# Mutating an antibody Fv against a Hymenobacter SMP-30/gluconolactonase/LRE family protein

The target was an SMP-30/gluconolactonase/LRE family protein from Hymenobacter: MEFTVLKTQQFEDKLLVIYDWMKFPFAGPIRNLYAYSAEGDRLWIAEARRLGDFYTGFVGDGRLIKVATWDCFCCILDPETGEIISSEWTK

The starting Fv, numbered sequentially along each chain: VH: EVQLVESGGGLVQPGGSLRLSCAASGFDLSNYMMHWVRQAPGKGLEWVASIDTYNGDTSYADSVKGRFTISADTSKNTAYLQMNSLRAEDTAVYYCARDFRFAFDYWGQGTLVTVSS VL: DIQMTQSPSSLSASVGDRVTITCRASQSFSYPLAWYQQKPGKAPKLLIYSTSKLYSGVPSRFSGSRSGTDFTLTISSLQPEDFATYYCQQHSHDTYTFGQGTKVEIK

In silico complex, binder last:
């Protein structure tokens, strides 16, 4: 499957990449946020918040991995695992 | 090929309970959120409950919170709606539906629940 | 919570007419909206998802659009099989809300 990059952000020694959700299968979770090392190795794929939701952009001042979703949630991700530490509805 | 078949509807007295089933075929239930939507005779559509089969989260309309429980058994490819403390205003055709991009792309034909003394 | 005000509640039209149905959201959110068609005794069918995207197998005469909190379903040239009740539906974080429906009848 060919992915299109929507957003990128550096976080410490990692490159975070949000891919275009439209290129993902409709079945199952849309895990469209990837972390890479400086050498280009994939470190983790972020946990999806919910079936049918997906990440759309990075928010905040960059002190945390803080990411907005299409369903208007803001998720804070564990920088070592990509797991969701917290999520809050922002509307 | 995708099919949803509801069952378990019937006549029940106020305060009673019913358990609805939604048997899915043609897709893996573990890959889609599932919903229950009801329609009172001659009335519009009302969302009832949802379950995220990936993370287990559930949500309910205010009108049914504390009385209804949505669940899923992915090994049987079936979703359920446990309805307790039924009231006359719960009388409706109950549909199960599959999530598609925050919309409902496949629906069953519905099962009628009648709550009457 | 989001309320959807759908208008008109009913309308009469002839085959070939351009038909417009509107849903207004009670709050200004950037949530997707869906449109459904329902015929008597049948389950609803999805027409439009994500505000303007045509669901697979739905004729191209159906279209959806948005202006602020106003969402519109348009049928460019009404066909005999389009006489039905239409519902809008919006999602808000963990809840779903339907409009009250618009019945499209033959004139």
């Amino acid at each position: 499957m060919e992915f299109t990059v929507l957003k990128t952000q550096q976080f410490e020694d990692k490159l975070l990449v949000i891919y275009d959700w439209m290129k993902f299968p409709f079945a199952g979770p849309i895990r469209n946020l990837y972390a890479y090392s400086a050498e280009g190795d994939r470190l983790w794929i972020a946990e999806a918040r919910r079936l049918g939701d997906f990440y759309t952009g990075f928010v905040g001042d960059g002190r945390l991995i803080k990411v907005a979703t299409w369903d208007c949630f803001c998720c804070i991700l564990d920088p070592e695992t990509g797991e969701i530490i917290s999520s809050e509805w922002t509307k | 090929e995708v099919q949803l078949v509801e069952s378990g509807g019937g006549l029940v007295q106020p305060g009673g309970s019913l358990r609805l089933s939604c048997a899915a075929s043609g897709f893996d239930l573990s890959n889609y959120m599932m919903h229950w939507v009801r329609q009172a005779p001659g009335k519009g559509l009302e969302w009832v409950a949802s379950i995220d089969t990936y993370n287990g989260d559930t949500s309910y309309a205010d009108s049914v919170k504390g009385r209804f429980t949505i669940s899923a058994d992915t090994s049987k490819n079936t979703a359920y709606l446990q309805m307790n403390s039924l009231r006359a205003e719960d009388t409706a055709v109950y549909y199960c539906a599959r999530d598609f991009r925050f919309a409902f792309d496949y629906w069953g034909q519905g099962t009628l629940v009648t709550v009457s003394s | 919570d989001i309320q959807m005000t759908q208008s008109p509640s009913s309308l009469s039209a002839s085959v070939g007419d351009r038909v417009t149905i509107t849903c207004r959201a009670s709050q200004s959110f950037s949530y997707p909206l869906a449109w459904y068609q329902q015929k008597p005794g049948k389950a609803p069918k999805l027409l439009i998802y994500s505000t303007s995207k045509l669901y697979s197998g739905v004729p191209s005469r159906f279209s959806g659009s948005r202006s602020g909190t106003d969402f519109t379903l348009t049928i460019s040239s009404l066909q005999p099989e389009d006489f039905a009740t239409y519902y809008c539906q919006q999602h808000s974080h963990d809840t779903y809300t339907f409009g009250q429906g618009t019945k499209v009848e033959i004139k």

All structures and binding effects here were computed rather than measured, so they may be mistaken.

## Step 1: light Y31→Q

Light Y31, in CDR-L1, lay against target D71, C72 and W89 and hydrogen-bonded to W89. In this model, changing it to glutamine appeared to leave the Fv better at binding the target.

Light Q31 gave up the ring's packing with target C72 and W89 but hydrogen-bonded to both the backbone and side chain of target D71. An amide probably suited this polar spot better. The variant became the working design.

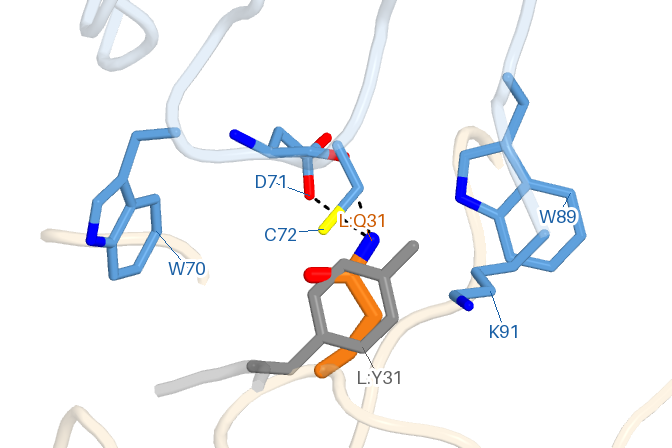
Light Y31→Q, with the old side chain in gray, the new one in orange and target W70, D71, C72, W89 and K91 in blue. Only one of the repeated predictions is pictured each time, with dashes for its possible hydrogen bonds; some don't hold up in repeat predictions, and the text doesn't count them.

## Step 2: heavy N55→S with light Q31→N, P32→H and H93→Y

Heavy N55 had hydrogen-bonded to the target R49 backbone, and light Q31 to target D71. Light P32 had rested on target W70, and light H93 on target F73 and W89. With all four replaced, affinity was predicted to decrease sharply.

No reliable binding geometry emerged. Shorter side chains may have missed their hydrogen bonds, or larger rings may have crowded the target, but no single mutation could be blamed. None was kept.

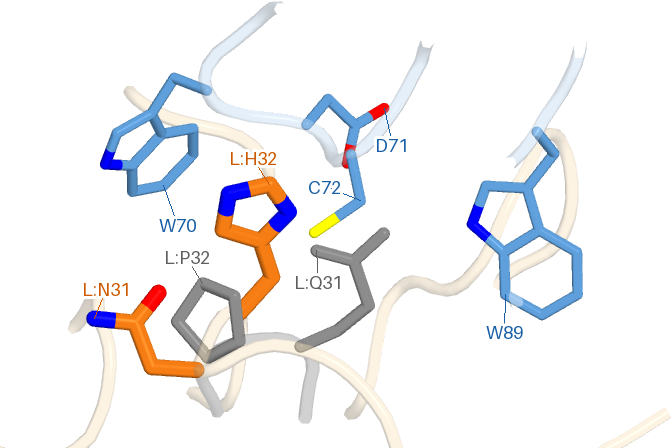
Light Q31→N and P32→H, overlaid on the earlier design's pose near target W70, D71, C72 and W89.

## Step 3: light F29→Y

Light F29, in CDR-L1, had no consistent target contact in the working design. The predicted annotation for tyrosine here was affinity-neutral.

Light Y29 settled against target W89 and K91, while light Q31 lost a hydrogen bond to target D71. The gain and loss may have cancelled, and the working design stayed as it was.

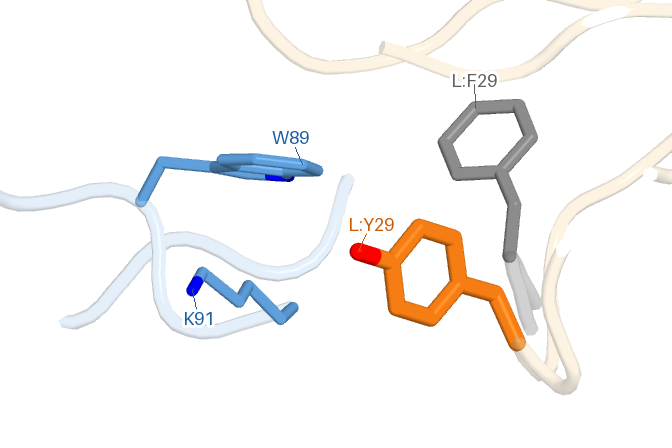
Light F29→Y beside target W89 and K91.

## Step 4: heavy N55→T

Heavy N55, in CDR-H2, hydrogen-bonded to the backbone of target R49. In the model, threonine appeared to leave the Fv much worse at binding.

The variant could not be placed with confidence. Threonine is shorter and branches near the backbone, so it may have missed the hydrogen bond or disturbed the loop's shape. Asparagine stayed.

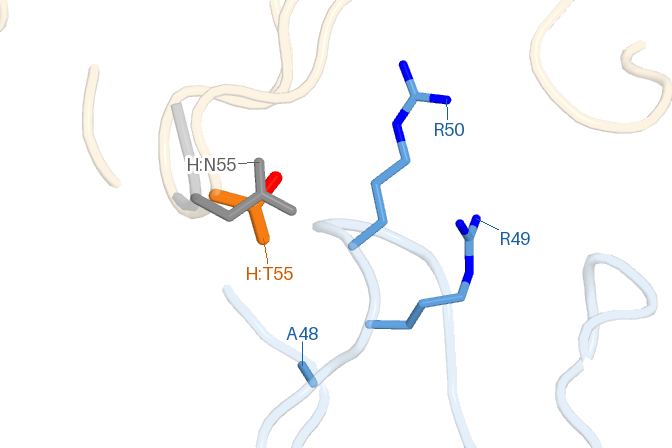
Heavy N55→T near target A48, R49 and R50.

## Step 5: heavy Y32→F

Heavy Y32, in CDR-H1, leaned on target A27. With its hydroxyl removed to give phenylalanine, affinity was expected to stay about the same.

Heavy F32 made the same contact, suggesting that the ring did the work and the hydroxyl added little. The mutation was not carried forward.

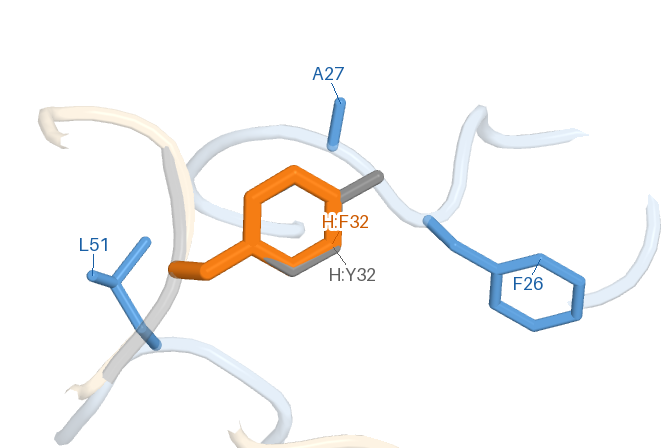
Heavy Y32→F with target F26, A27 and L51.

## Step 6: heavy F102→K

Heavy F102, in CDR-H3, sat among target R50, G52, W70 and D71. The computed annotation for lysine here was strongly affinity-reducing.

There was no dependable complex to inspect. Although lysine could in principle pair with target D71, it removed a broad aromatic surface and would have put positive charge near target R50. Either might explain the result, and phenylalanine was retained.

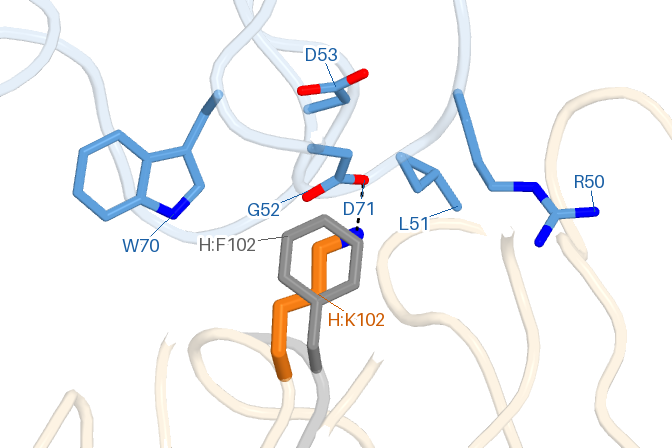
Heavy F102→K among target R50, L51, G52, D53, W70 and D71.

## Step 7: heavy M33→V with light F29→Y, K53→S and S92→D

Heavy M33, in CDR-H1, contacted target R50 and L51. Light F29 and K53 had no stable partners, and light S92 only grazed target W89. In this model, the four mutations together appeared to make the Fv a better binder.

Heavy V33 kept both contacts with a smaller side chain, and heavy D52 now also met target R50. Light Y29 reached target W89 and K91, light D92 lay against target W89, and light S53 stayed clear. A closer fit around target R50 and W89 may have helped, though light F29→Y alone had looked neutral and the others were not isolated. All four entered the working design.

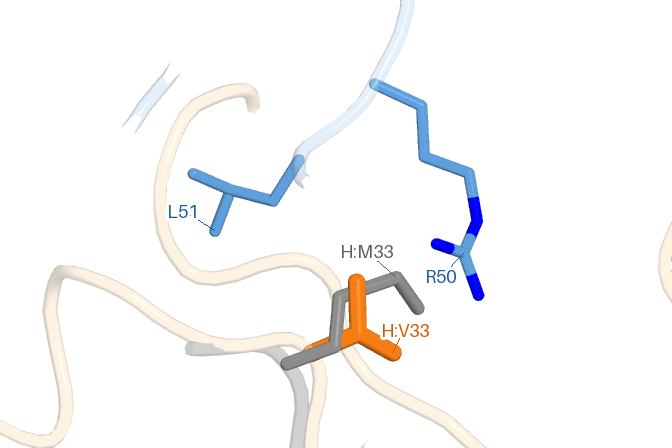
Heavy M33→V next to target R50 and L51.

## Step 8: heavy H35→F

Heavy H35, in CDR-H1, made only glancing contact with target R50. In the event of a switch to phenylalanine, affinity was predicted to stay put.

Heavy F35 had no lasting target contact. Heavy Y32 picked up target F26, while heavy D52 lost its contact with target R50, which looked like an even trade. Histidine remained.

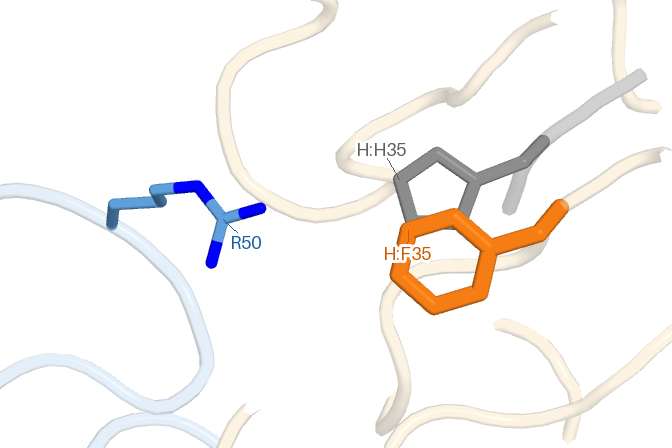
Heavy H35→F near target R50.

## Step 9: light D92→P and Y96→Q

In CDR-L3, light D92 rested against target W89, and light Y96 hydrogen-bonded to target R50. The prediction annotated this pair of mutations as affinity-neutral.

Light P92 still met target W89, but light Q96 only brushed target R50, and light H93 lost target F73. In exchange, light Q27 hydrogen-bonded to target K91, light S30 formed a backbone-to-backbone bond with that same residue, and light Q31 contacted target C72. The contacts seemed to have been redistributed without net benefit, and neither mutation was adopted.

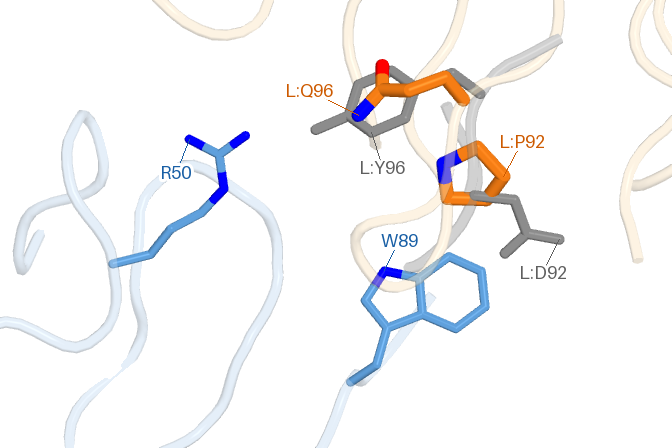
Light D92→P and Y96→Q with target R50 and W89.

## Step 10: heavy V33→D and R101→F with light Q31→L and S50→I

Heavy V33 touched target R50 and L51, and heavy R101 lay against target F26. Light Q31 by now only skimmed target D71, C72 and W89, as light S50 did target W70. As modelled, these mutations appeared to leave the Fv far worse at binding.

No trustworthy pose was found, so the cause remained open. Placing a charge beside target L51 or a hydrophobic side chain beside target D71 could each have been costly. The set was dropped.

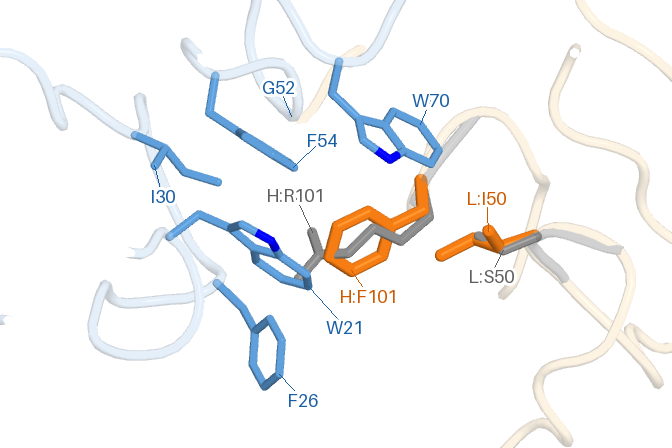
Heavy R101→F and light S50→I, overlaid on the earlier design's pose with target W21, F26, I30, G52, F54 and W70.

## Step 11: heavy Y32→L

The ring of heavy Y32 still sat against target A27. With leucine in its place, affinity was expected to fall steeply.

The model gave no convincing complex. Since phenylalanine had been tolerated, this position probably needed a flat aromatic ring, perhaps to support the loop as well as to touch the target. Tyrosine stayed.

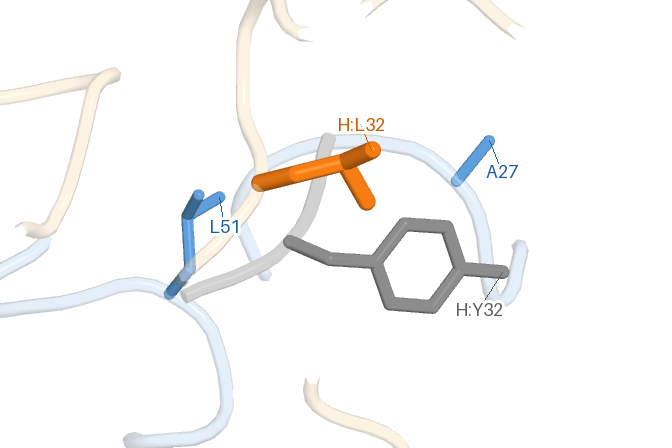
Heavy Y32→L beside target A27 and L51.

## Step 12: heavy Y32→F, T53→I and F102→L with light Y29→K

Heavy Y32 contacted target A27, heavy T53 just reached target L51, and heavy F102 nestled against target R50, D53, W70 and D71. Light Y29 lay on target W89 and K91. The predicted annotation for the combination was strongly affinity-reducing.

The binding geometry was too uncertain to read. Heavy Y32→F had been tolerated alone, whereas the earlier loss of the heavy F102 ring had not. That made heavy F102→L a plausible but unproven cause. Nothing was carried forward.

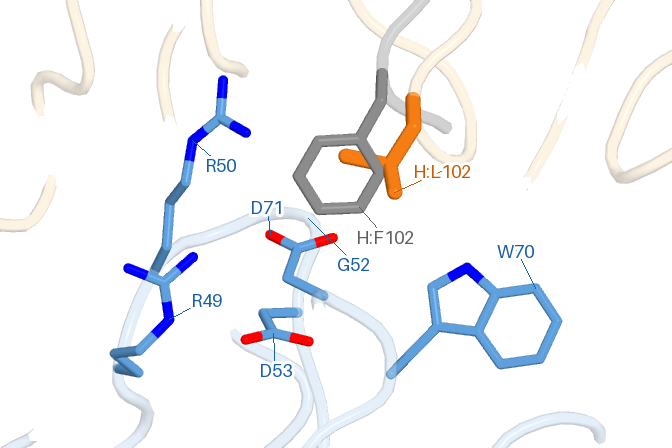
Heavy F102→L among target R49, R50, G52, D53, W70 and D71.

## Step 13: light H91→K

Light H91, in CDR-L3, touched and hydrogen-bonded to target D71. In this model, lysine appeared to leave the Fv no better or worse at binding.

Light K91 formed a salt bridge with target D71 but also came near the positive charge of target R49, and light D92 lost contact with target W89. Those costs may have offset the new ion pair. Histidine was kept.

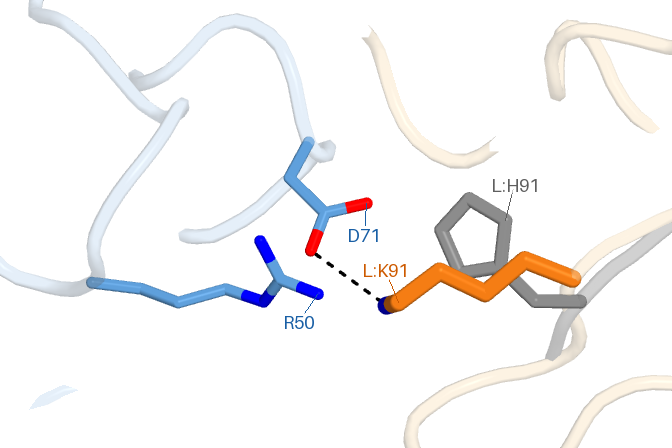
Light H91→K with target R50 and D71.

## Step 14: heavy D99→E

Heavy D99, in CDR-H3, formed a salt bridge with target R50. On lengthening it to glutamate, affinity was predicted to increase.

Heavy E99 kept the bridge, although heavy V33 and D52 lost their packing with target R50, and light D92 lost target W89. The contacts alone did not explain the gain, but the extra methylene may have let the charges meet at a better distance or angle. The mutation joined the working design.

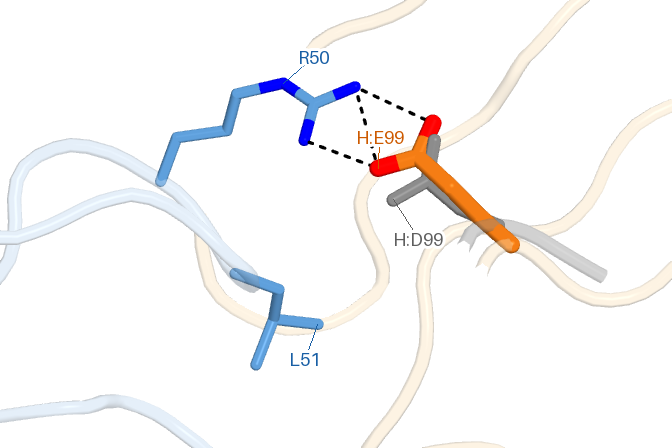
Heavy D99→E near target R50 and L51.

## Step 15: heavy Y54→E with light Y29→W

Heavy Y54, in CDR-H2, covered target P29, A48 and L51, while light Y29 now had only faint contact with target K91. The computed annotation for the two mutations was affinity-reducing.

Heavy E54 kept target P29 and L51 but lost A48, and heavy N55 lost its bond to the target R49 backbone. Light W29 lay against target K91, and heavy V33 and light D92 regained target R50 and W89, respectively. A carboxylate on a nonpolar patch may have outweighed those gains, though the tryptophan could also have contributed. Both mutations were discarded.

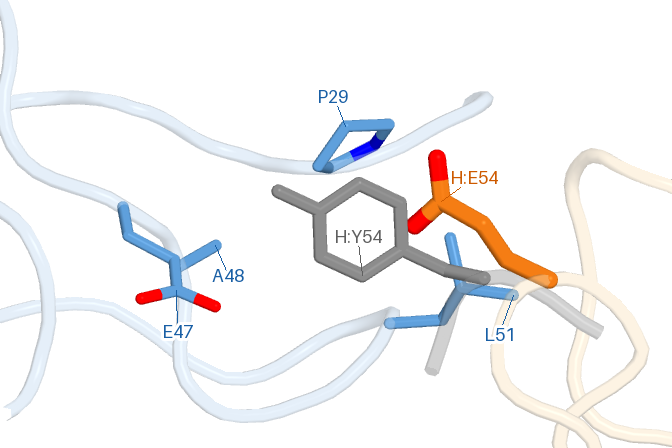
Heavy Y54→E with target P29, E47, A48 and L51.

## Step 16: heavy N31→D with light Y96→N

Heavy N31, in CDR-H1, touched target A27 and G28 and made a backbone-to-backbone hydrogen bond with G28. Light Y96 hydrogen-bonded to target R50. In the model, mutating both appeared to leave the Fv better at binding.

Heavy D31 preserved those contacts, light N96 no longer held onto the target, and light Y29 regained target W89. The added negative charge or extra room near target R50 may have helped, but the contacts gave no clear explanation, and neither mutation was tested alone. Both were carried forward.

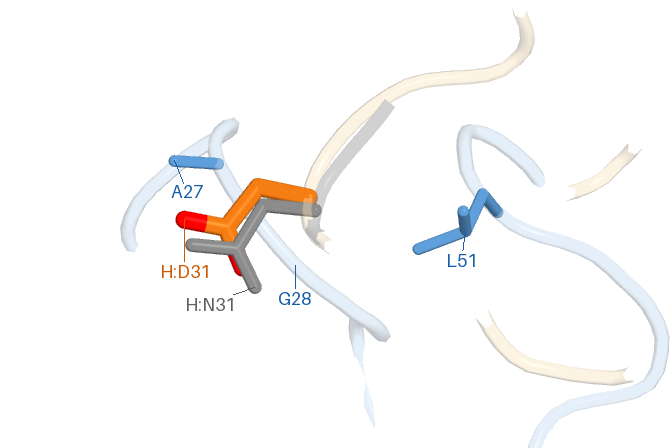
Heavy N31→D beside target A27, G28 and L51.

## Step 17: heavy E99→D

Heavy E99 was salt-bridged to target R50. In the event of a return to aspartate, affinity was expected to decrease.

Heavy D99 still made the bridge, and heavy V33 regained contact with target R50. As in step 14, the longer acid was preferred despite less packing nearby, which suggested that its reach mattered. Glutamate stayed.

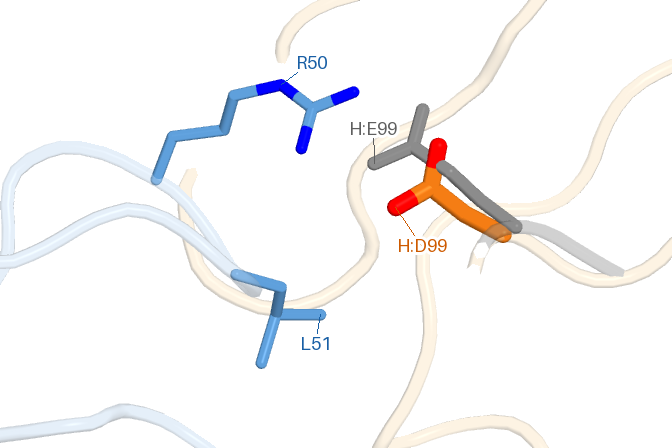
Heavy E99→D near target R50 and L51.

## The final design and what the predictions favored

The best design came from step 16 and was predicted to bind far better than the start, with a confidently modelled interface. It carried heavy N31→D, M33→V and D99→E, plus light F29→Y, Y31→Q, K53→S, S92→D and Y96→N.

Its sequence was: VH: EVQLVESGGGLVQPGGSLRLSCAASGFDLSDYVMHWVRQAPGKGLEWVASIDTYNGDTSYADSVKGRFTISADTSKNTAYLQMNSLRAEDTAVYYCAREFRFAFDYWGQGTLVTVSS VL: DIQMTQSPSSLSASVGDRVTITCRASQSYSQPLAWYQQKPGKAPKLLIYSTSSLYSGVPSRFSGSRSGTDFTLTISSLQPEDFATYYCQQHDHDTNTFGQGTKVEIK

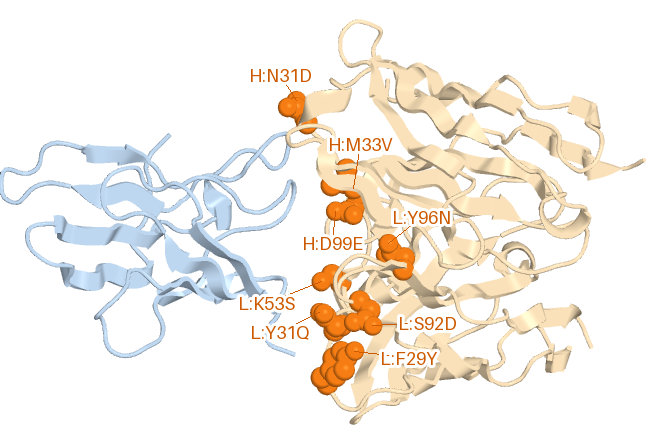
The whole final complex, with the target in pale blue, the binder in pale orange and side chains that differ from the start as orange spheres.

Around target R50, the predictions favored a long acid at heavy 99 and an aromatic ring at heavy 102, which also reached target W70 and D71. Heavy V33, D52 and Y54 surrounded target L51, with heavy D52 bonding to its backbone. Along target F26 to P29, they favored an aromatic ring at heavy 32, accompanied by the backbone hydrogen bond from heavy 31 and packing from heavy F100 and R101.

On the light chain, polar partners suited target D71: histidine or lysine at light 91, and glutamine over tyrosine at light 31, although the glutamine's contacts later faded. Light Y29, P32 and H93 supplied ring packing against target W70, F73 and W89. The hydrogen bond from light Y96 appeared dispensable.

The clearest changes to avoid were leucine at heavy 32, lysine at heavy 102, the shorter acid at heavy 99 and threonine at heavy 55, even though heavy N55 was not among the final contacts. With less certainty, because other mutations came along, the predictions also disfavored acids at heavy 33 and 54 and leucine at heavy 102.